Mutating a nanobody against a DUF2867 domain-containing protein

The surface covered by the binder combined the target's N-terminal loop, the face of neighbouring strands and a loop at their end, a mostly polar patch with a little exposed hydrocarbon. The target was a DUF2867 domain-containing protein from Gallaecimonas xiamenensis, and the binder was a nanobody of 118 residues. Every structure and outcome here was a computed view of the interface, and none was measured at the bench.

Target sequence: MIVSHSLPEQALLRPYAQSGAYTDCYLMTLPGPVHLAHFVEAFYSSSVFKFERTLLGLALGKKASDQDAAALGRSQVSQFSAWQVEERTDTQLLLRFGDTRSWFMVETAADTSRLYFGSAVLPRKVDVEGKGVFSAGFHLLSGFHHRYSQALLRSALKRLPKVQNA

Starting binder: QVQLVQSGGGLVQAGGSLRLSCAASVRISSIDLMGWYRQAPGKQRELVADIFSDGTIFYADSGKGRFTISRDNAKNTVYLQMNRLKPEDTAVYYCHAEYDDGGVQEAWGQGTQVTVSS

The two are predicted to dock like this:
């Protein structure tokens, strides 16, 4: 089950929300212990994301492989395709690609794990009240972003058992 | 906006039990996630247990095996049964809900003190 969720207090993405960026957050629960490295690898080696990887390779020359996704998950690299690692902890990963951010967090417990995924989009400018100012195109595309995020997460959850057993 | 009203809590000796209740102002079947957090003096607020609308439950390790979260949809109430209480369980306990009302919203109960004497 995937639900929209508020950003946890400790989330690396939280400073972006406080600075006027668009942010979202999704929570999933899974049986058993799931660690950050496997969640990240599953996400970036999932079938839905593989389509995006192919497009980025063709359009921007920013290729990535399943081995690169595994390396990102294990903290072995500071770059993956067009994304740069902005910050990482034992339980969180924050990536940068232009004006966008991708964020992962896990809370592991013996029987169940909580997996978080979120995004940020930086505004064109911030007004005097600290509120982000976004283009009209951004607002039209936000509904697509929500559906695409859910598709990515479902694909990652389907991939996760294979990554954990590899 | 969802309102959460807590009851229960108080002083109990170590090894004792308490049940916390949290009544919601709307049908709890329409709330995606409800649960309990606690905050001890000088510490960060921490998750204790969550229950999803589909019945999936998460327990943090600190109370696992001693705490049970449950819900009663007819009473619009979520419960935390705390058994074999330890002095380390002393904290203010907060009911929490996450729900979608034109975007992600959260609600917090007023808090209830639980004190476990040795």
């Amino acid at each position: 089950m995937i639900v929209s969720h508020s950003l946890p207090e400790q989330a690396l993405l939280r400073p972006y929300a406080q600075s006027g960026a668009y942010t979202d957050c999704y929570l999933m629960t899974l049986p058993g212990p799931v660690h950050l490295a496997h969640f990240v690898e599953a996400f970036y080696s999932s079938s839905v994301f593989k389509f995006e990887r192919t497009l980025l390779g063709l359009a921007l020359g920013k290729k990535a492989s399943d081995q690169d996704a595994a390396a990102l998950g294990r903290s072995q690299v500071s770059q993956f395709s067009a994304w740069q690692v902005e910050e990482r902890t034992d339980t969180q990963l924050l990536l940068r690609f232009g004006d966008t951010r991708s964020w992962f967090m896990v809370e592991t417990a013996a029987d169940t794990s909580r997996l978080y995924f979120g995004s940020a989009v930086l505004p064109r400018k911030v007004d005097v009240e600290g509120k982000g100012v976004f283009s009209a195109g951004f607002h039209l595309l936000s509904g697509f972003h929500h559906r695409y995020s859910q598709a990515l997460l479902r694909s990652a959850l389907k991939r996760l058992p294979k990554v954990q057993n590899a | 906006q969802v309102q959460l009203v807590q009851s229960g809590g108080g002083l109990v000796q170590a090894g004792g039990s308490l049940r916390l209740s949290c009544a919601a102002s709307v049908r709890i079947s329409s709330i995606d996630l409800m649960g309990w957090y606690r905050q001890a003096p000088g510490k960060q607020r921490e998750l204790v247990a969550d229950i999803f609308s589909d019945g999936t439950i998460f327990y943090a390790d600190s109370g696992k095996g001693r705490f049970t979260i449950s819900r009663d949809n007819a009473k619009n109430t979520v419960y935390l049964q705390m058994n074999r209480l330890k002095p380390e369980d002393t904290a203010v306990y907060y009911c929490h809900a996450e729900y979608d009302d034109g975007g992600v919203q959260e609600a917090w109960g007023q808090g209830t003190q639980v004190t476990v004497s040795s």

Residues were numbered sequentially along each chain, without an antibody numbering scheme. Each candidate was made from the template, meaning the best design so far, and compared with it.

The first candidate carried E98L in CDR3, where the glutamate had packed against target H5 and S6 and hydrogen-bonded to the side chain and backbone of S6. With E98L applied, predicted binding was reduced. The binder could no longer be placed with confidence, probably because a leucine side chain has no polar atoms to offer this loop.

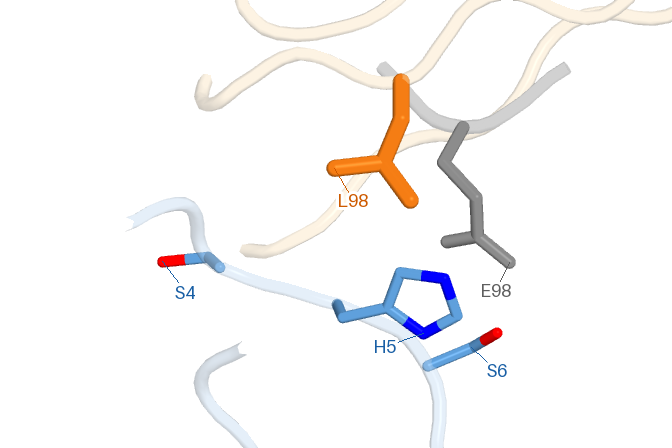
E98L beside target S4, H5 and S6, with the old side chain gray, the new one orange and target residues blue. Only one of the repeated predictions is pictured each time, with dashes for its possible hydrogen bonds; a bond that most other predictions lack is treated as absent in the text.

E106N replaced a CDR3 glutamate that had hydrogen-bonded to target S6. The binder bearing it underperformed the template in the prediction. No reliable binding geometry emerged. Asparagine is shorter and uncharged, so the loss of either reach or charge may have mattered.

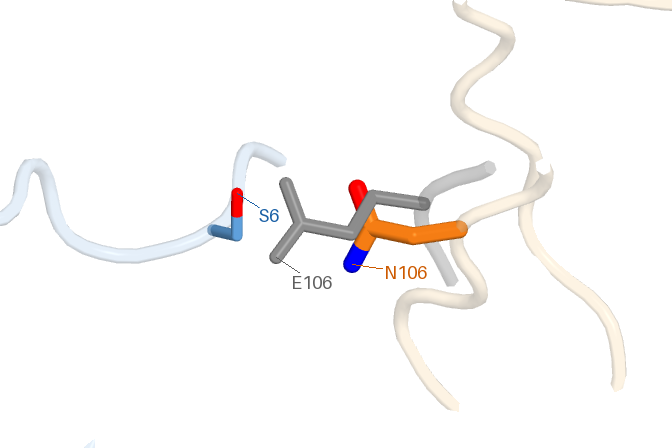
E106N beside target S6.

The next candidate combined L33Q in CDR1, D50N in CDR2 and V104L in CDR3. L33 had grazed target H5, L27 and R114, D50 had formed a salt bridge with R114, and V104 had rested on target S4, H5 and S6. When these were introduced, the computed verdict was impaired binding. The placement became uncertain. Losing the salt bridge was a plausible cause, though the three effects could not be separated.

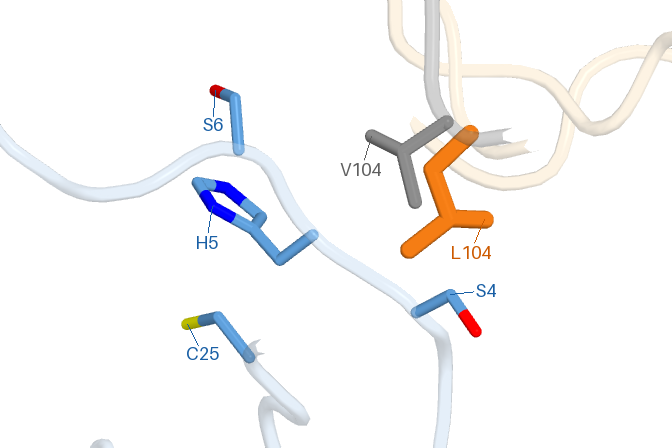
V104L with target S4, H5, S6 and C25.

E98N put a shorter, neutral amide in place of the glutamate lying against target H5 and S6. Its effect on predicted binding was positive, and this candidate became the template. N98 kept the packing on H5 and hydrogen-bonded to the backbone of target S4 and S6, while binder T56 gained contact with target T29. An amide both donates and accepts hydrogen bonds, which likely suited this exposed stretch of backbone.

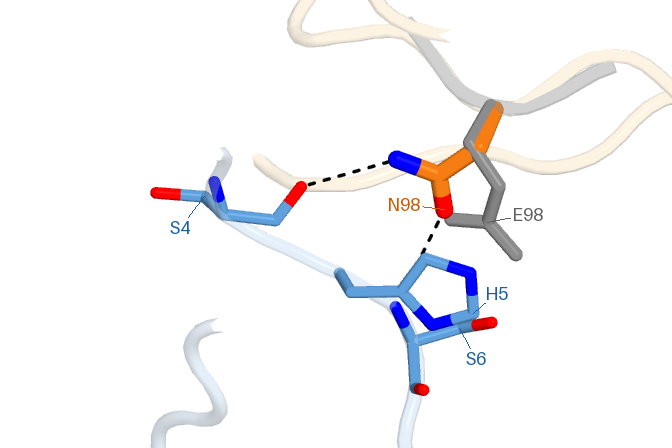
E98N with target S4, H5 and S6.

S53R changed a CDR2 serine that had made no lasting contact with the target. With it applied, modelled binding was about the same, and the template was kept. The arginine only brushed target M1, apparently too peripheral a contact to matter.

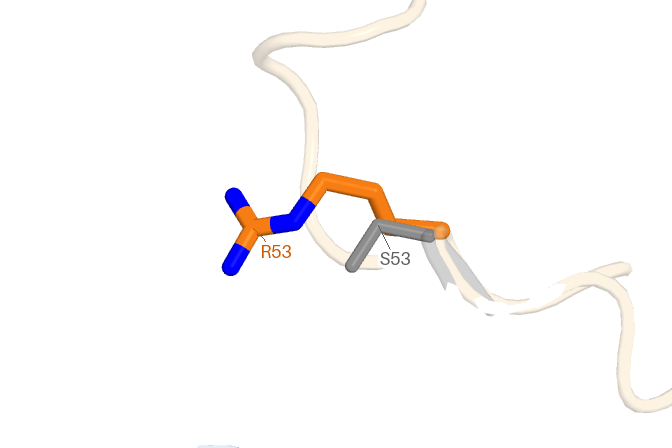
S53R, with no target residue near enough to be drawn.

L33S, I57V and N98R came together. L33 had lightly touched target H5, L27 and R114, I57 in CDR2 had skimmed target T29 and T112, and N98 had held the backbone of target S4 and S6. This binder was predicted to fall far short of the template. It had no dependable docking position. A long, charged arginine may have fitted poorly where asparagine had been, but the other mutations could have contributed.

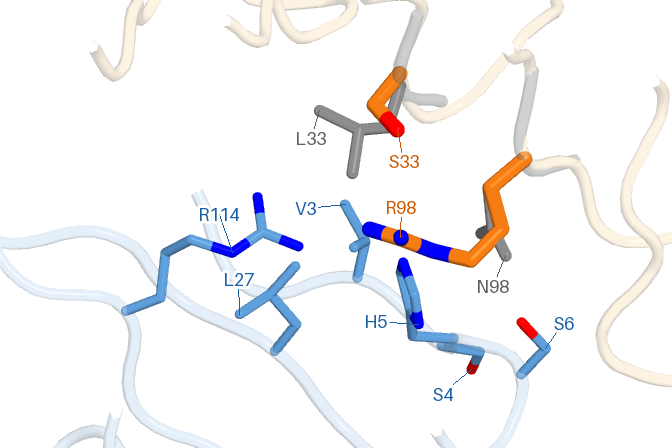
N98R and L33S among target V3, S4, H5, S6, L27 and R114.

E106K reversed the charge of the glutamate bonded to target S6. Once it was introduced, the predicted verdict was severe impairment. The complex could not be modelled confidently. Alongside the milder loss with asparagine, this suggested that the position preferred a negative charge.

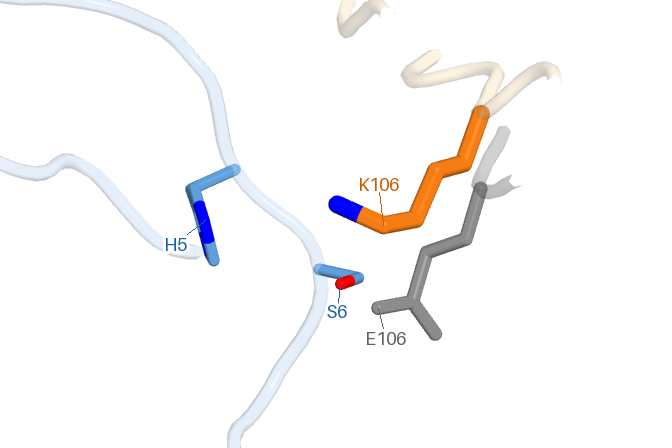
E106K near target H5 and S6.

N98K exchanged the amide that bound the backbone of target S4 and S6 for a flexible amine. The computed effect on binding was strongly negative. No convincing arrangement remained, perhaps because the lysine side chain is too long for that spacing and cannot accept a hydrogen bond.

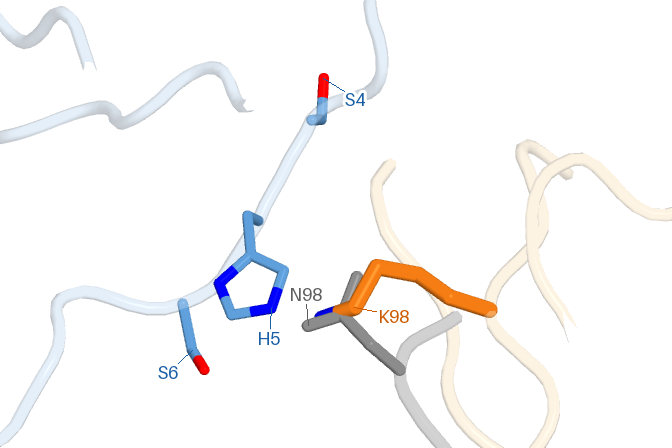
N98K beside target S4, H5 and S6.

N98T offered the same target backbone a small hydroxyl side chain in place of the amide. With this mutation, binding was expected to weaken. Threonine still packed on target H5, but the backbone hydrogen bonds were gone. Being small and polar seemed insufficient without the amide's reach and geometry.

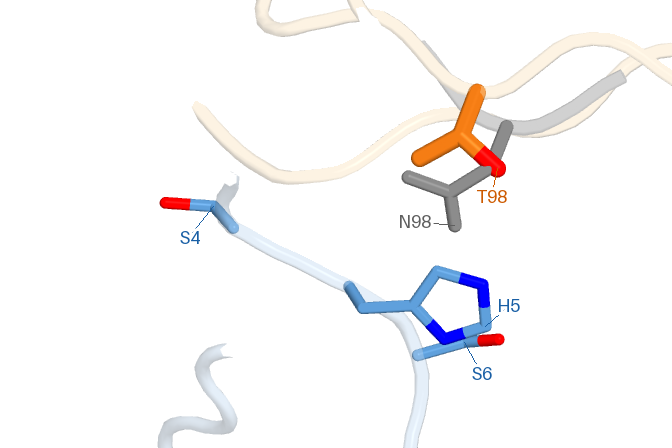
N98T beside target S4, H5 and S6.

D50S replaced the CDR2 aspartate paired with target R114. The binder bearing it did far worse than the template in the prediction. Its position on the target was unresolved. Serine cannot balance the charge of an arginine, so the result pointed to this salt bridge as an anchor.

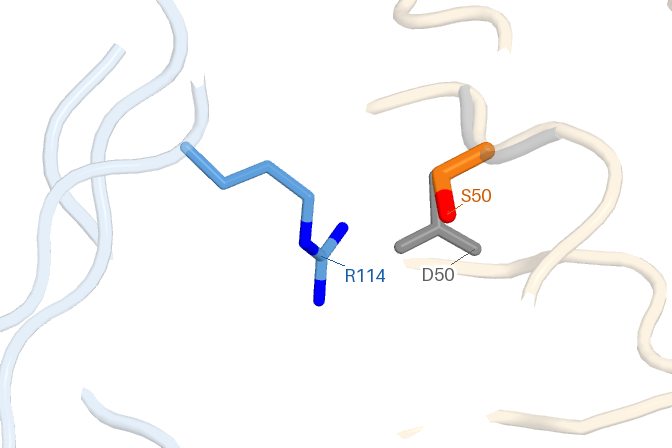
D50S with target R114.

F52R, I57V and N98D formed the next candidate. F52 in CDR2 had covered target V3, L27 and T29, I57 had grazed target T29 and T112, and N98 had bonded to the target's N-terminal loop. With all three introduced, the computed verdict was a large loss of binding. No trustworthy contacts could be read. Arginine may have put charge on a largely nonpolar patch, and aspartate lacks the amide's donor, but neither was tested alone.

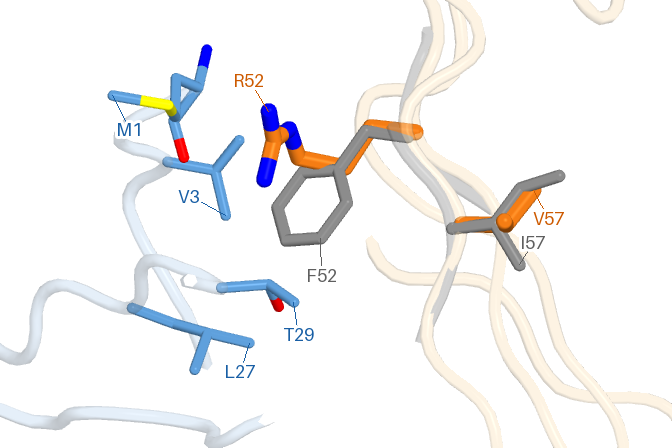
F52R and I57V with target M1, V3, L27 and T29.

F58R altered a CDR2 ring that had lain across target T29, A109, T112, S113 and R114. Its effect on predicted binding was sharply negative. The binder found no well-defined seat. The mutation probably removed a broad packing surface while setting a positive charge next to target R114.

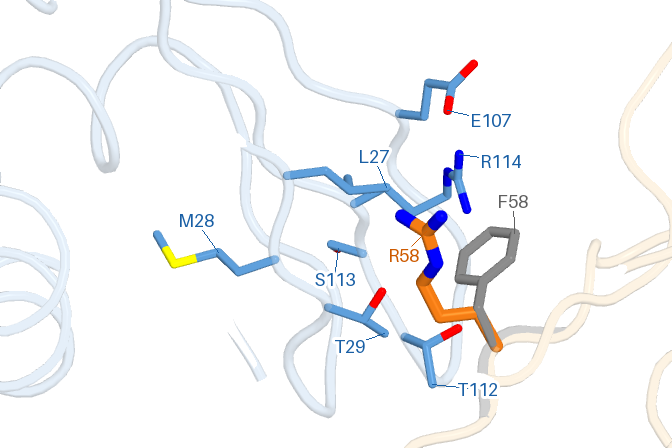
F58R among target residues including T29, T112, S113 and R114.

I57Y enlarged a side chain at the fringe of target T29 and T112. With it applied, predicted binding was roughly maintained, and the mutation was not carried forward. Tyrosine made the same glancing contacts, so its extra bulk apparently found nothing to fill.

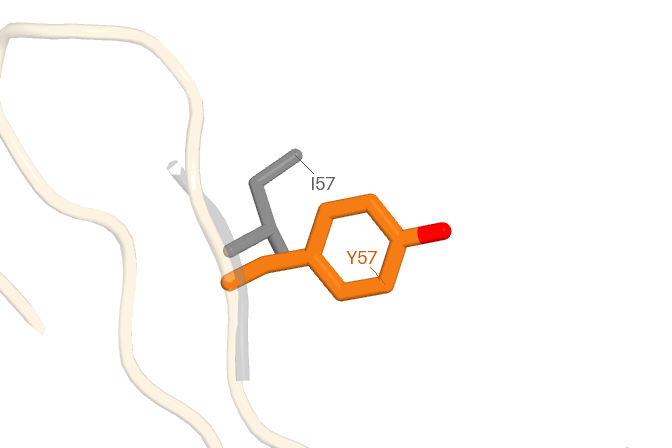
I57Y, with no target residue close enough to be shown.

F52G, I57V and E106F were tried together, changing the ring over target V3, L27 and T29, the light contact with target T29 and T112, and the hydrogen bond to target S6. The resulting binder was computed to underperform the template by a wide margin. Its orientation was uncertain. Removing the side chain at 52 and the acid at 106 were both credible causes.

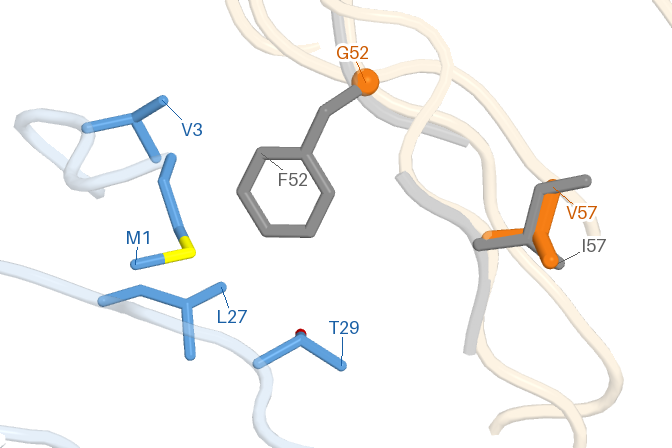
F52G and I57V with target M1, V3, L27 and T29.

D32F placed an aromatic ring in CDR1, where the aspartate had packed against target V3. On its introduction, the verdict for modelled binding was impairment. The binder shifted, and F32 lay on target S4. Binder R45 and E106 gained salt bridges to target E9 and R14, respectively, and N98 gained a hydrogen bond to target S6. However, F52 left target L27 and T29, and T56 also left T29. The new polar contacts apparently did not repay the lost packing on the strand.

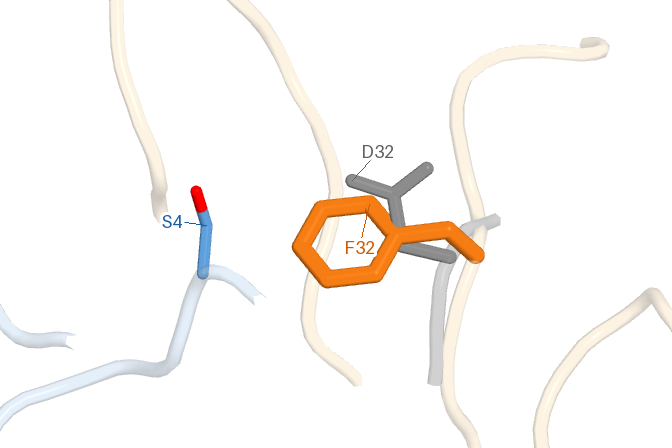
D32F with target S4.

F52L swapped the ring on target V3, L27 and T29 for a smaller, branched hydrophobic side chain. The predicted effect on binding was positive, and the template now carried F52L with E98N. Leucine packed against target M1 and V3, while binder F58 lost its contact with target T29. Leucine may have fitted the nonpolar N-terminus more comfortably, but the contacts did not clearly explain the gain.

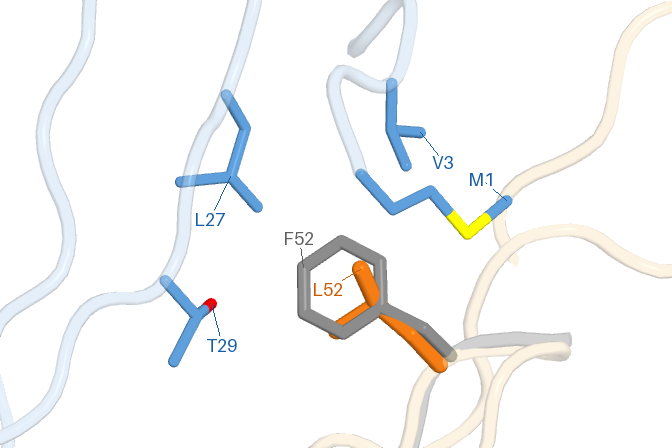
F52L with target M1, V3, L27 and T29.

D50N, this time alone, kept the shape of the aspartate bridged to target R114 but removed its charge. With it applied, predicted binding was greatly reduced. No stable placement could be assigned. Since serine had also fared badly, the negative charge itself was the likely requirement.

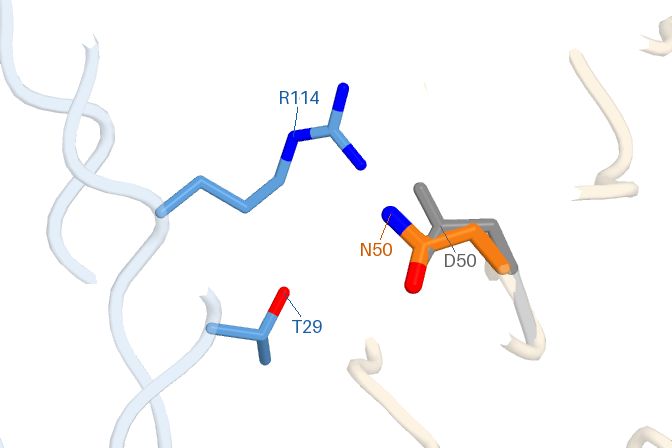
D50N with target T29 and R114.

L33E, Y59L and V104P spanned the three CDRs. L33 had only brushed target H5, L27 and R114, Y59 had skimmed target A109 and T112, and V104 had packed along target S4, H5 and S6. The binder bearing them outperformed the template in the prediction and replaced it. E33 packed against H5, hydrogen-bonded to it and formed a salt bridge with R114. L59 stayed marginal, P104 kept only H5, and binder E106 lost its hydrogen bond to S6. The new glutamate offered the most visible explanation, although no candidate isolated it.

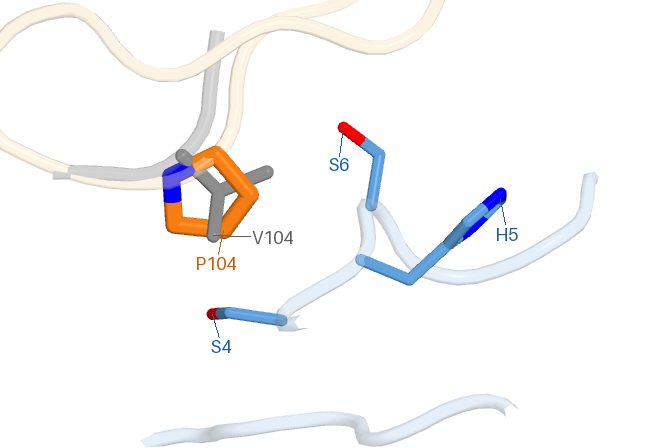
V104P with target S4, H5 and S6.

That candidate was the best overall, carrying L33E, F52L, Y59L, E98N and V104P. Its predicted binding was far better than that of the starting design, though the interface was modelled with only moderate confidence.

Final binder: QVQLVQSGGGLVQAGGSLRLSCAASVRISSIDEMGWYRQAPGKQRELVADILSDGTIFLADSGKGRFTISRDNAKNTVYLQMNRLKPEDTAVYYCHANYDDGGPQEAWGQGTQVTVSS

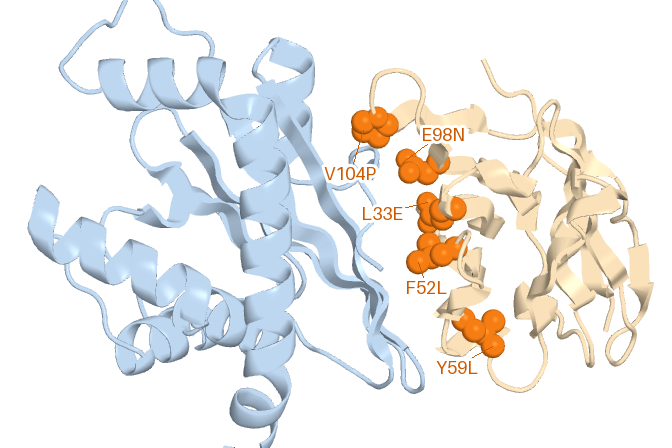
The whole final complex, with the target pale blue, the binder pale orange and the side chains that differ from the start as orange spheres.

Taken together, the predictions favored a binder that met target R114 with both negative charge and hydrophobic packing. In the final design, binder D50 and E33 supplied the salt bridges, L47 lay against the arginine, and the F58 ring covered it along with target A109, T112 and S113. Along the target's S4 to S6 loop, they favored asparagine at binder position 98 for backbone hydrogen bonds and glutamate at 106, with P104 accepted against target H5. At the edges, binder R45 and K64 paired with target E9 and D111, and binder D61 bonded to the backbone of target A110, though these positions were never varied.

At binder position 52 the predictions preferred leucine to phenylalanine, even though it was not among the main contacts of the final complex. Positions 53 and 57 tolerated larger side chains without benefit. The changes to avoid in the binder were neutralizing D50, placing a bulky ring at 32, trading the amide at 98 for a side chain unable to bond to the target backbone, and putting a positive charge at 58, 98 or 106.